The site on the GRAM domain of human MTMR6 (phosphatidylinositol-3,5-bisphosphate 3-phosphatase) posed a mixed chemical problem. Nonpolar side chains on its strands and loops lay among acidic and basic ones, so a binder had to cover a greasy surface without burying unpaired charges. A series of antibody Fv variants was ranked against this site. All structures were modelled, and every outcome was a prediction drawn from the modelled interface rather than a measurement.

Target sequence: MEHIRTTKVEQVKLLDRFSTSNKSLTGTLYLTATHLLFIDSHQKETWILHHHIASVEKLALTTSGCPLVIQCKNFRTVHFIVPRERDCHDIYNSLLQLSKQ

Starting design: VH: EVQLVQSGAEVKKPGSSVKVSCKASGGTSRFKSDSWVRQAPGQGLEWMGVIIPYLGDTDYAQKFQGRVTITADESTSTAYMELSSLRSEDTAVYYCARATFSGSGDYFEYWGQGTLVTVSS VL: NFMLTQPHSVSESPGKTVTISCTRSSGSIEEYFVQWYQQRPGSAPTTVIYRKNERPSGVPDRFSGSIDSSSNSASLTISGLKTEDEADYYCQSKDDSSGEQVFGGGTKLTVL

Modelled complex:
């Protein structure tokens, strides 16, 4: 896929924004032609169809990593922390292109 | 369009603290970061730290860890930087700088006018 | 930790072209974003280039950025120099491991 430079990113955190305990799940993020897929260490899958993405935002890098915020058309918001900014930027650019159809 | 207006110049004694404010007007994005950058007389720019209000997160340059505190009050659209245990080498112009969008959020899109802090005995 | 090294000063005549270099001491310049800031005397900085070679809205296309991987450096090129381009210019990049922002030492551009 010419829009996909990075297909797999390890050590990604999926944040639970509504939890009072600051829980996060660590896992691997996969980018396919149709979906963004996150698989955590317990093999739980999170699937996001590119066409369901309303917006994607890459926030400032911190020592925690590079935040990636995905707002879906059904008002679901998914928060990832990507360890390396370069990987985060590659995923961000791919999602911008793939979510536009 | 965003405008950042900082508090006025201050003269401080060594060992004291200073708190500089940065009030934003305009702009509607909740996906923003506010950084603080200082510039000693005749010197270059030096990054101090950042706050990301949407995440409730702060991060500081190692050089300032333990002396700097960056906060934000979203109800007044104001960010603050407090630097403690001031020394003469902390004399500088202190800038607030804002990044707003992730696609361009890696650079300081808006800058405040700067606040001169002079530390002298 | 890494450093960004810039020449202390450069000068050139109106209408001519100047290039300001920014050399990264460790890590690859290609793997990190590079920004360029302009600071006129007595004023706050403003951005002229981000992400290596992109211009914010309102920055004229005579400002351009580039990367040279063989020298591990970035460059700001200003063509058709005008007297209002006289300023200090700073490159900036990030330490990927710490997230800290690093500025170059700055370059004073004089337009004679």
């Amino acid at each position: 896929m010419e829009h996909i430079r990075t297909t797999k990113v390890e050590q990604v955190k999926l944040l639970d924004r509504f939890s009072t305990s600051n829980k996060s799940l660590t896992g691997t993020l996969y980018l396919t032609a149709t979906h963004l897929l996150f698989i955590d260490s317990h093999q739980k899958e999170t699937w996001i169809l590119h066409h369901h993405i309303a917006s994607v935002e890459k926030l400032a890098l911190t020592t925690s990593g590079c935040p990636l915020v995905i707002q879906c058309k059904n008002f679901r918001t998914v928060h990832f922390i990507v360890p390396r900014e370069r990987d985060c930027h590659d995923i961000y650019n791919s999602l911008l292109q793939l979510s536009k159809q | 369009e965003v405008q950042l207006v900082q508090s006025g110049a201050e003269v401080k004694k060594p060992g004291s603290s200073v708190k500089v404010s940065c009030k934003a007007s305009g702009g509607t994005s909740r996906f923003k970061s506010d950084s603080w950058v200082r510039q000693a007389p005749g010197q270059g720019l030096e990054w101090m730290g950042v706050i990301i209000p949407y995440l409730g997160d702060t991060d500081y340059a190692q050089k300032f860890q333990g002396r700097v505190t960056i906060t934000a009050d979203e109800s007044t659209s104001t960010a603050y930087m407090e630097l403690s245990s001031l020394r003469s080498e902390d004399t500088a112009v202190y800038y607030c700088a804002r990044a707003t969008f992730s696609g361009s959020g890696d650079y300081f899109e808006y800058w405040g006018q700067g606040t001169l802090v002079t530390v002298s005995s | 930790n890494f450093m960004l090294t810039q020449p202390h000063s450069v000068s050139e005549s109106p209408g001519k072209t100047v290039t300001i270099s920014c050399t990264r001491s460790s890590g690859s310049i290609e793997e990190y974003f590079v920004q360029w800031y302009q600071q006129r005397p007595g004023s706050a900085p403003t951005t002229v280039i981000y992400r290596k070679n992109e211009r914010p809205s309102g920055v004229p296309d005579r400002f351009s950025g580039s990367i040279d991987s063989s020298s591990n450096s970035a460059s700001l090129t200003i063509s058709g120099l005008k007297t209002e381009d006289e300023a200090d210019y700073y490159c900036q990049s990030k330490d990927d491991s710490s997230g800290e922002q690093v500025f170059g030492g700055g370059t004073k551009l004089t337009v004679l």

The prefixes H: and L: mark the binder's heavy and light chains, and unprefixed residues belong to the target. Numbering is sequential along each chain.

Trial 1 made H:Y54Q in CDR-H2, where the tyrosine lay against R17, V69 and H79 and hydrogen-bonded to R17 and H79. The variant's predicted affinity decreased sharply, and the starting design was kept. No reliable pose emerged, but glutamine, although able to hydrogen-bond, probably could not replace the ring's packing surface.

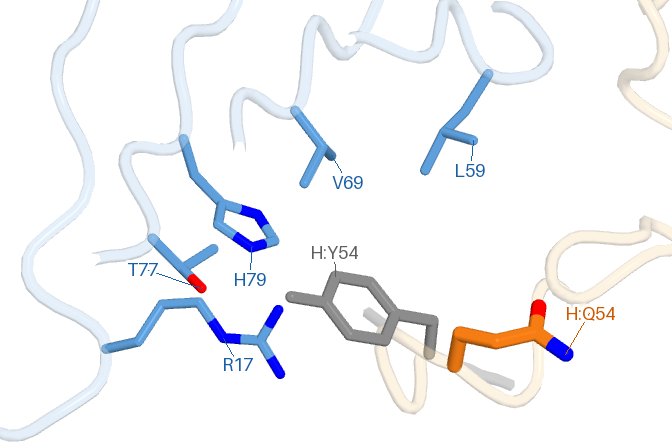
H:Y54Q beside R17, V69 and H79, with the old side chain in gray, the new one in orange and target residues in blue. These views use one predicted model apiece and draw its polar contacts as dashes; the text goes by what most predictions agree on, which may be fewer bonds.

Trial 2 combined L:Y32K in CDR-L1 with L:K94A in CDR-L3. The tyrosine had no stable target contact, while the lysine formed a salt bridge with E85. When both were applied, computed binding went down steeply, and they were dropped. The binder could not be placed with confidence, and neither mutation could be blamed alone.

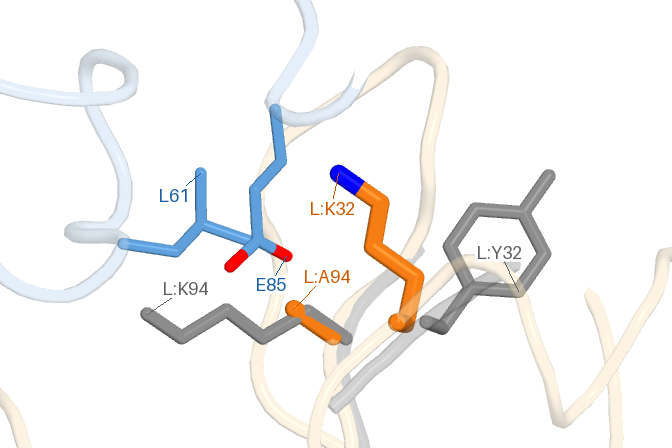
L:Y32K and L:K94A near L61 and E85, with the old binder laid onto the new pose.

Trial 3 introduced H:S102D in CDR-H3 with L:K94Y and L:D96E in CDR-L3. The serine had hydrogen-bonded to E57 and the K58 backbone, the lysine had paired with E85, and the aspartate had engaged R84 and the E85 backbone. Binding was expected to fall far below that of the starting design, which was retained. No dependable pose was found. Disturbing several polar contacts at once may have been too costly.

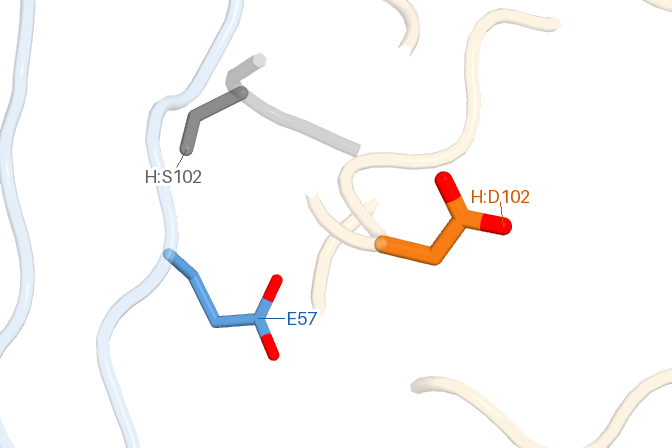
H:S102D near E57, with the old binder superimposed on the new pose.

Trial 4 made H:G103S and H:D106I in CDR-H3. The glycine backbone had hydrogen-bonded to Y92, and the aspartate had bridged to K58 while sitting near the like charge of E85. Under these mutations, predicted binding was better, and the variant became the best design so far. H:S103 only grazed Y92, and H:I106 had no stable partner. The pose shifted, bringing H:Y107 onto A60 and L61 and H:R30 to Q71, while L:K94 lost its bridge to E85. The gain may have come from this repositioning more than from the new side chains' own contacts.

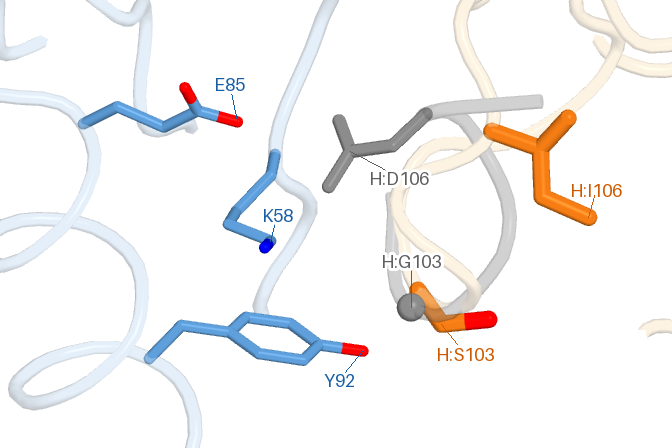
H:D106I and H:G103S with K58, E85 and Y92.

Trial 5 tested H:K32Y, at a CDR-H1 position with no persistent target contact. The variant's modelled affinity decreased greatly, and the lysine was kept. No trustworthy pose resulted, and the contacts did not explain the loss.

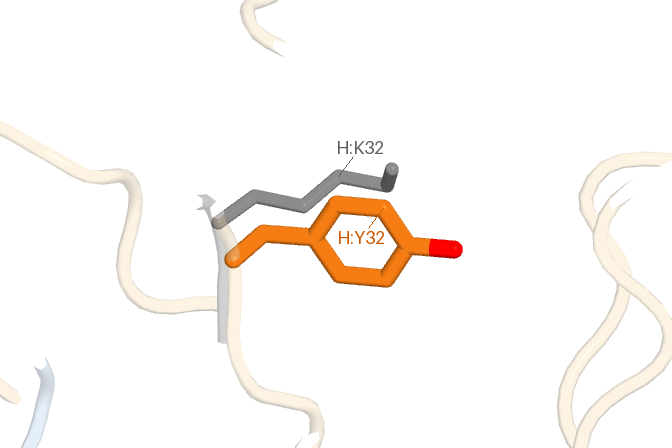
H:K32Y, with no target residue close enough to be drawn.

Trial 6 combined H:R30T, H:S102Q and L:F33N. The CDR-H1 arginine had hydrogen-bonded to Q71, the serine had brushed E57, and the CDR-L1 phenylalanine had rested on the helical residues E85, R86 and H89. With these applied, predicted binding stayed about flat, and they were not adopted. The binder took a different pose, with the H:T30 backbone bonded to K73, H:Q102 free of stable contacts and L:N33 just reaching Q71. The tie therefore said little about these positions in the previous pose.

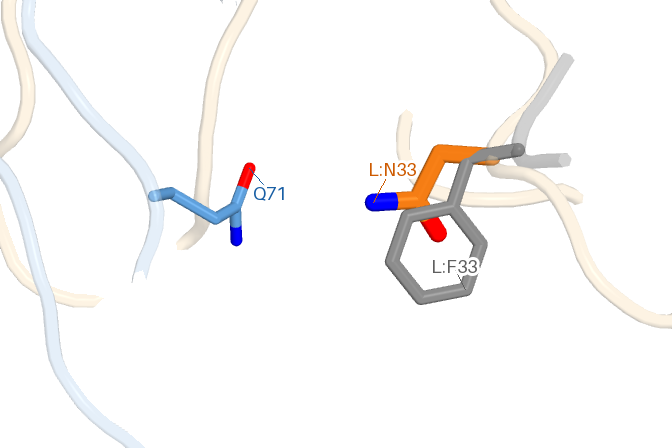
L:F33N near Q71, with the old binder laid onto the new pose.

Trial 7 made H:S102H, H:Y107F and L:F33L. The serine had lightly touched E57, and the phenylalanine had covered E85, R86 and H89. The CDR-H3 tyrosine had lain against A60, L61 and E85, hydrogen-bonding to E85. Binding was expected to decrease heavily relative to the best design so far, which stood. Without a reliable pose, the lost hydroxyl and the lost light-chain ring were only possible causes.

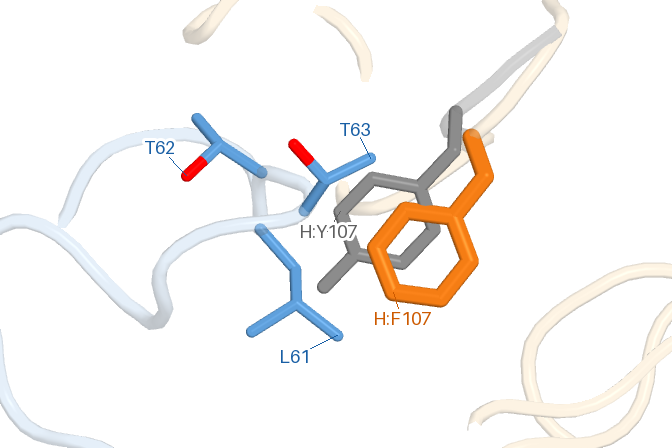
H:Y107F near L61, T62 and T63, with the old binder superimposed on the new pose.

Trial 8 tested H:Y54F, removing the hydroxyl from a tyrosine that contacted V69 and hydrogen-bonded to H79. Under this mutation, computed binding was far worse, and the tyrosine stayed. The model gave no convincing placement, suggesting that the hydroxyl helped to locate this version of the binder.

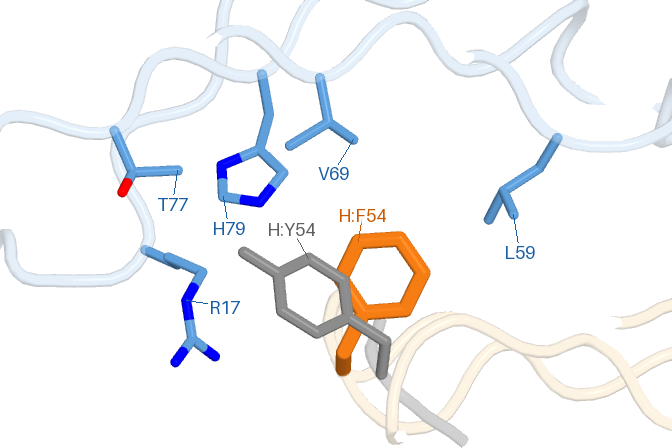
H:Y54F with R17, L59, V69, T77 and H79.

Trial 9 combined H:F101S and H:S104G in CDR-H3 with L:K94F. H:F101 had skimmed K58, H:S104 had lacked a regular partner, and L:K94 had hydrogen-bonded to the T62 backbone. The variant's predicted affinity increased, and all three were carried forward. H:S101 hydrogen-bonded to E57 and the K58 backbone, the H:G104 backbone bonded to K58, and L:F94 settled on L61 and T62. Smaller residues plausibly let CDR-H3 approach the charged strand while the new ring covered the neighbouring loop, although their contributions were not separated.

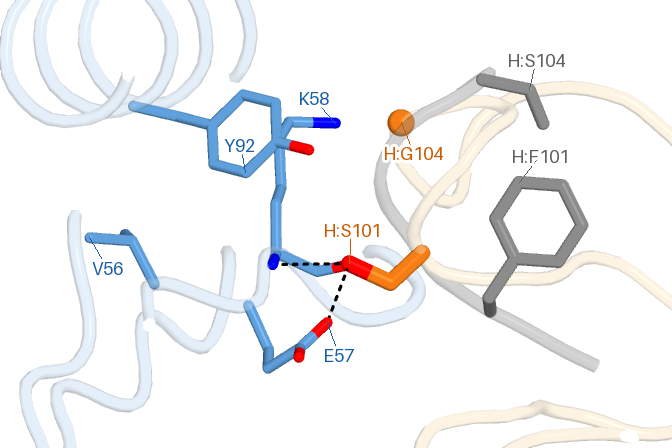
H:F101S and H:S104G with V56, E57, K58 and Y92.

Trial 10 introduced H:F31K, L:Y32R and L:K52E. The CDR-H1 phenylalanine had contacted E57 and L59, the tyrosine had contacted L61 and E85, and the CDR-L2 lysine had no stable partner. When these were applied, modelled binding went down sharply, and the set was discarded. Salt bridges nevertheless formed from H:K31 to E57 and from L:E52 to R86, and L:R32 bonded to the P83 backbone. Elsewhere, H:I52 left L59 and H:Y54 lost its backbone bond to R17. The ion pairs may not have repaid the lost aromatic packing and the cost of stripping water from charged groups.

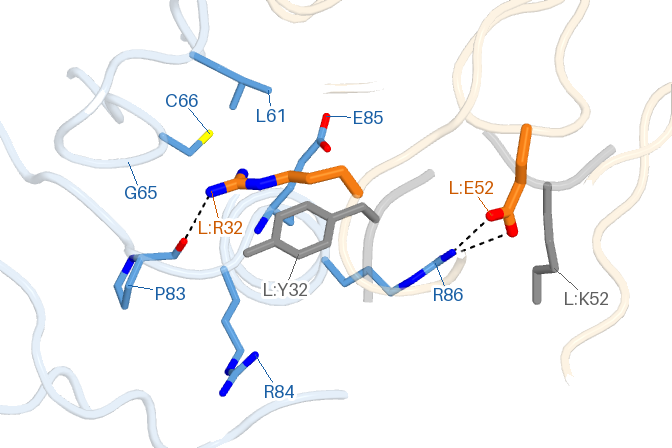
L:Y32R and L:K52E with L61, P83, E85 and R86.

Trial 11 made L:E30G and L:Y32N in CDR-L1 and L:Q101Y in CDR-L3. The glutamate had bonded to R86 through its backbone, the tyrosine had rested on L61 and E85, and the glutamine had scarcely reached L61. Binding was expected to increase, and this variant became the best design so far. L:G30 kept the backbone bond, L:N32 hydrogen-bonded to E85, and L:Y101 lay against L61 and bonded to its backbone. Together, the mutations seemed to match a polar partner to the acid and a ring to the leucine.

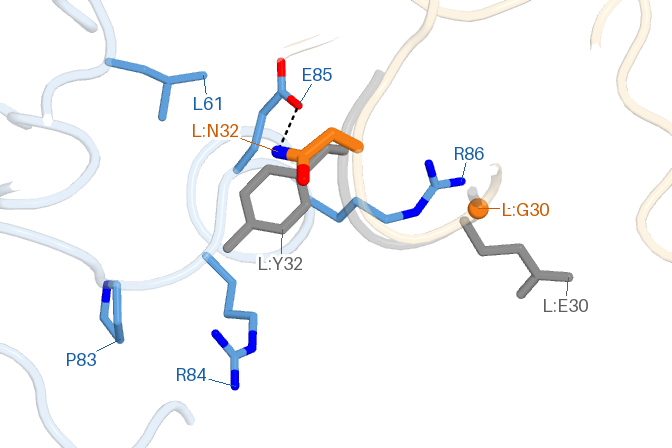
L:Y32N and L:E30G with L61, R84, E85 and R86.

Trial 12 repeated H:Y54F in this newer background, where the tyrosine touched R17, V69 and H79, hydrogen-bonding to H79 and, through its backbone, to R17. Under the mutation, predicted binding was slightly worse, and the tyrosine was retained. The phenylalanine still met R17 and V69 but lacked those bonds, and H:L55 came into contact with H79. The hydroxyl again appeared useful, though contacts gained since trial 8 may have cushioned its removal.

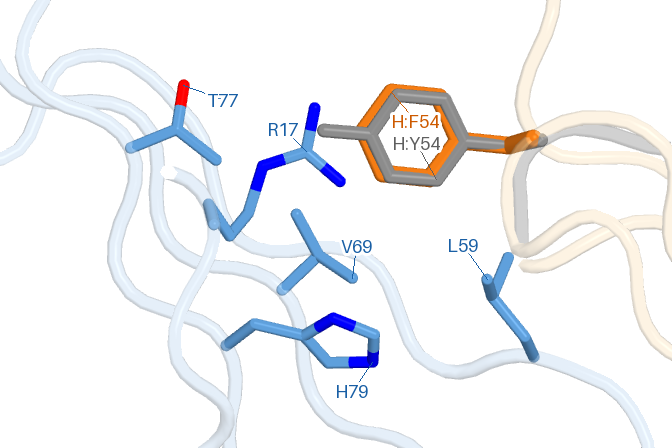
H:Y54F beside R17, V69 and H79.

Trial 13 paired H:F31Q with L:S98H in CDR-L3. The phenylalanine had spanned E57, L59, V69 and Q71, whereas the serine had only brushed T63. The variant's computed affinity decreased greatly, and neither mutation was kept. H:Q31 hydrogen-bonded to E57 and touched L59 but missed V69 and Q71, while L:H98 remained marginal. The H:I52 contact with L59 also disappeared, as did the bonds from H:Y54 to H79 and H:S101 to E57. As in trial 10, loss of the H:F31 ring was a plausible cause but was not isolated.

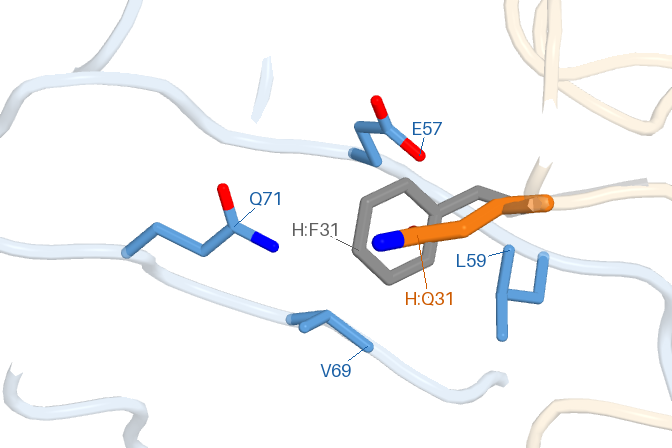
H:F31Q with E57, L59, V69 and Q71.

Trial 14 combined H:S102D with the reversion L:G30E. The serine by then only grazed Y92, and the glycine backbone bonded to R86. With both applied, predicted binding stayed roughly flat, and the best design so far was unchanged. Each new residue reproduced its predecessor's contact, suggesting that neither side chain mattered much in this pose.

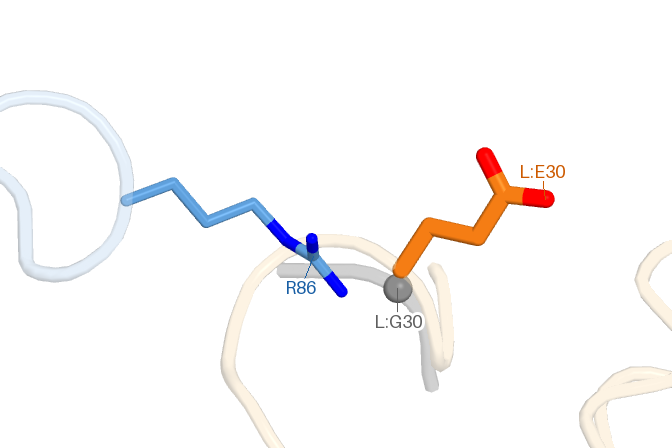
L:G30E beside R86.

Trial 15 tested L:K52D alone, replacing a lysine with no lasting target contact. Binding was expected to increase slightly relative to the best design so far, and the mutation was adopted. L:D52 formed a salt bridge with R86, and the L:N32 backbone gained a bond to the same arginine. Charge complementarity was the likely reason. Glutamate had made this bridge in trial 10, where the accompanying mutations may have outweighed a small benefit.

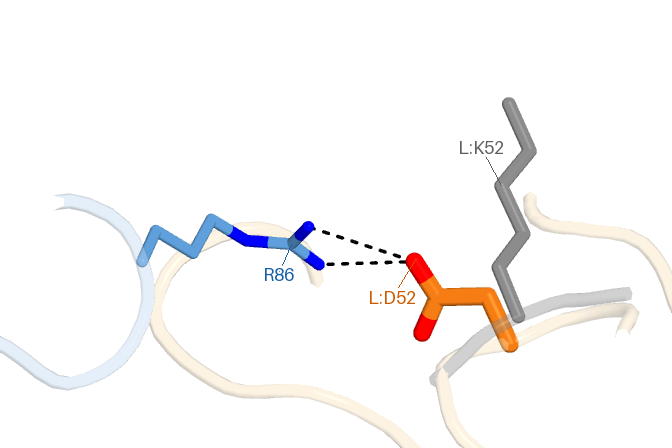
L:K52D beside R86.

Trial 16 made the reversion H:I106D together with L:Y101R. The isoleucine had no stable contact, while the tyrosine lay on L61 and bonded to its backbone. Under these mutations, modelled binding was essentially unaffected, and they were not retained. Both new residues touched L61 and hydrogen-bonded to its backbone, although H:D106 again sat near E85. Added contacts may have offset that repulsion, and arginine apparently could stand in for the tyrosine.

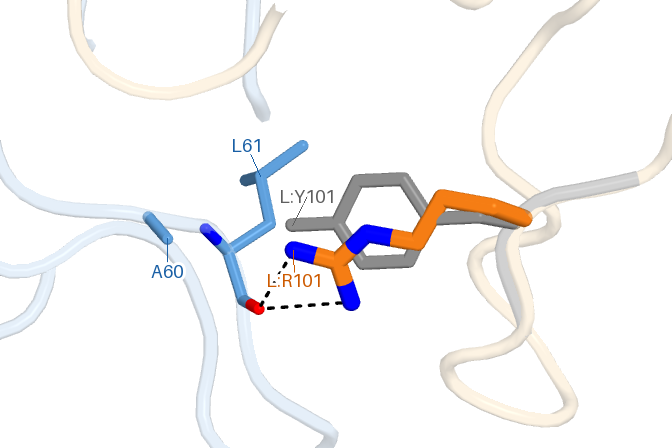
L:Y101R with A60 and L61.

The best design overall came from trial 15. It carried H:F101S, H:G103S, H:S104G, H:D106I, L:E30G, L:Y32N, L:K52D, L:K94F and L:Q101Y. Its predicted binding was far better than that of the start, and its interface was modelled with confidence.

Final design: VH: EVQLVQSGAEVKKPGSSVKVSCKASGGTSRFKSDSWVRQAPGQGLEWMGVIIPYLGDTDYAQKFQGRVTITADESTSTAYMELSSLRSEDTAVYYCARATSSSGGIYFEYWGQGTLVTVSS VL: NFMLTQPHSVSESPGKTVTISCTRSSGSIGENFVQWYQQRPGSAPTTVIYRDNERPSGVPDRFSGSIDSSSNSASLTISGLKTEDEADYYCQSFDDSSGEYVFGGGTKLTVL

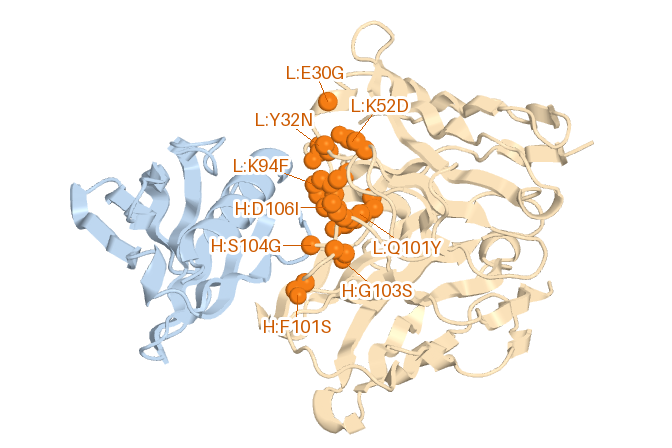
The final complex, with the target in pale blue, the binder in pale orange and side chains that differ from the start as orange spheres.

The predictions favored aromatic and aliphatic cover for the target's strands, with H:F31, H:I52 and H:L55 around L59, and H:Y54 supplying both a ring for V69 and a hydroxyl for H79. They favored small CDR-H3 residues beside E57 and K58, namely H:S101 and H:G104. Along the adjoining loop, they favored bulky side chains on L61, as with L:F94 and L:Y101, while H:D59 bonded to T63. Around the helix, L:F33 provided packing, and polar partners met the charges: L:N32 with E85, L:D52 with R86 and L:D96 with R84. Only H:Y54 and L:D52 among these were supported by single mutations; the rest were inferred from grouped changes or modelled contacts.

The predictions disfavored replacing H:Y54 and putting tyrosine in place of H:K32, even though that lysine made no stable target contact. They also disfavored variants that traded the H:F31 ring for a polar or charged side chain, even when a new hydrogen bond or salt bridge appeared.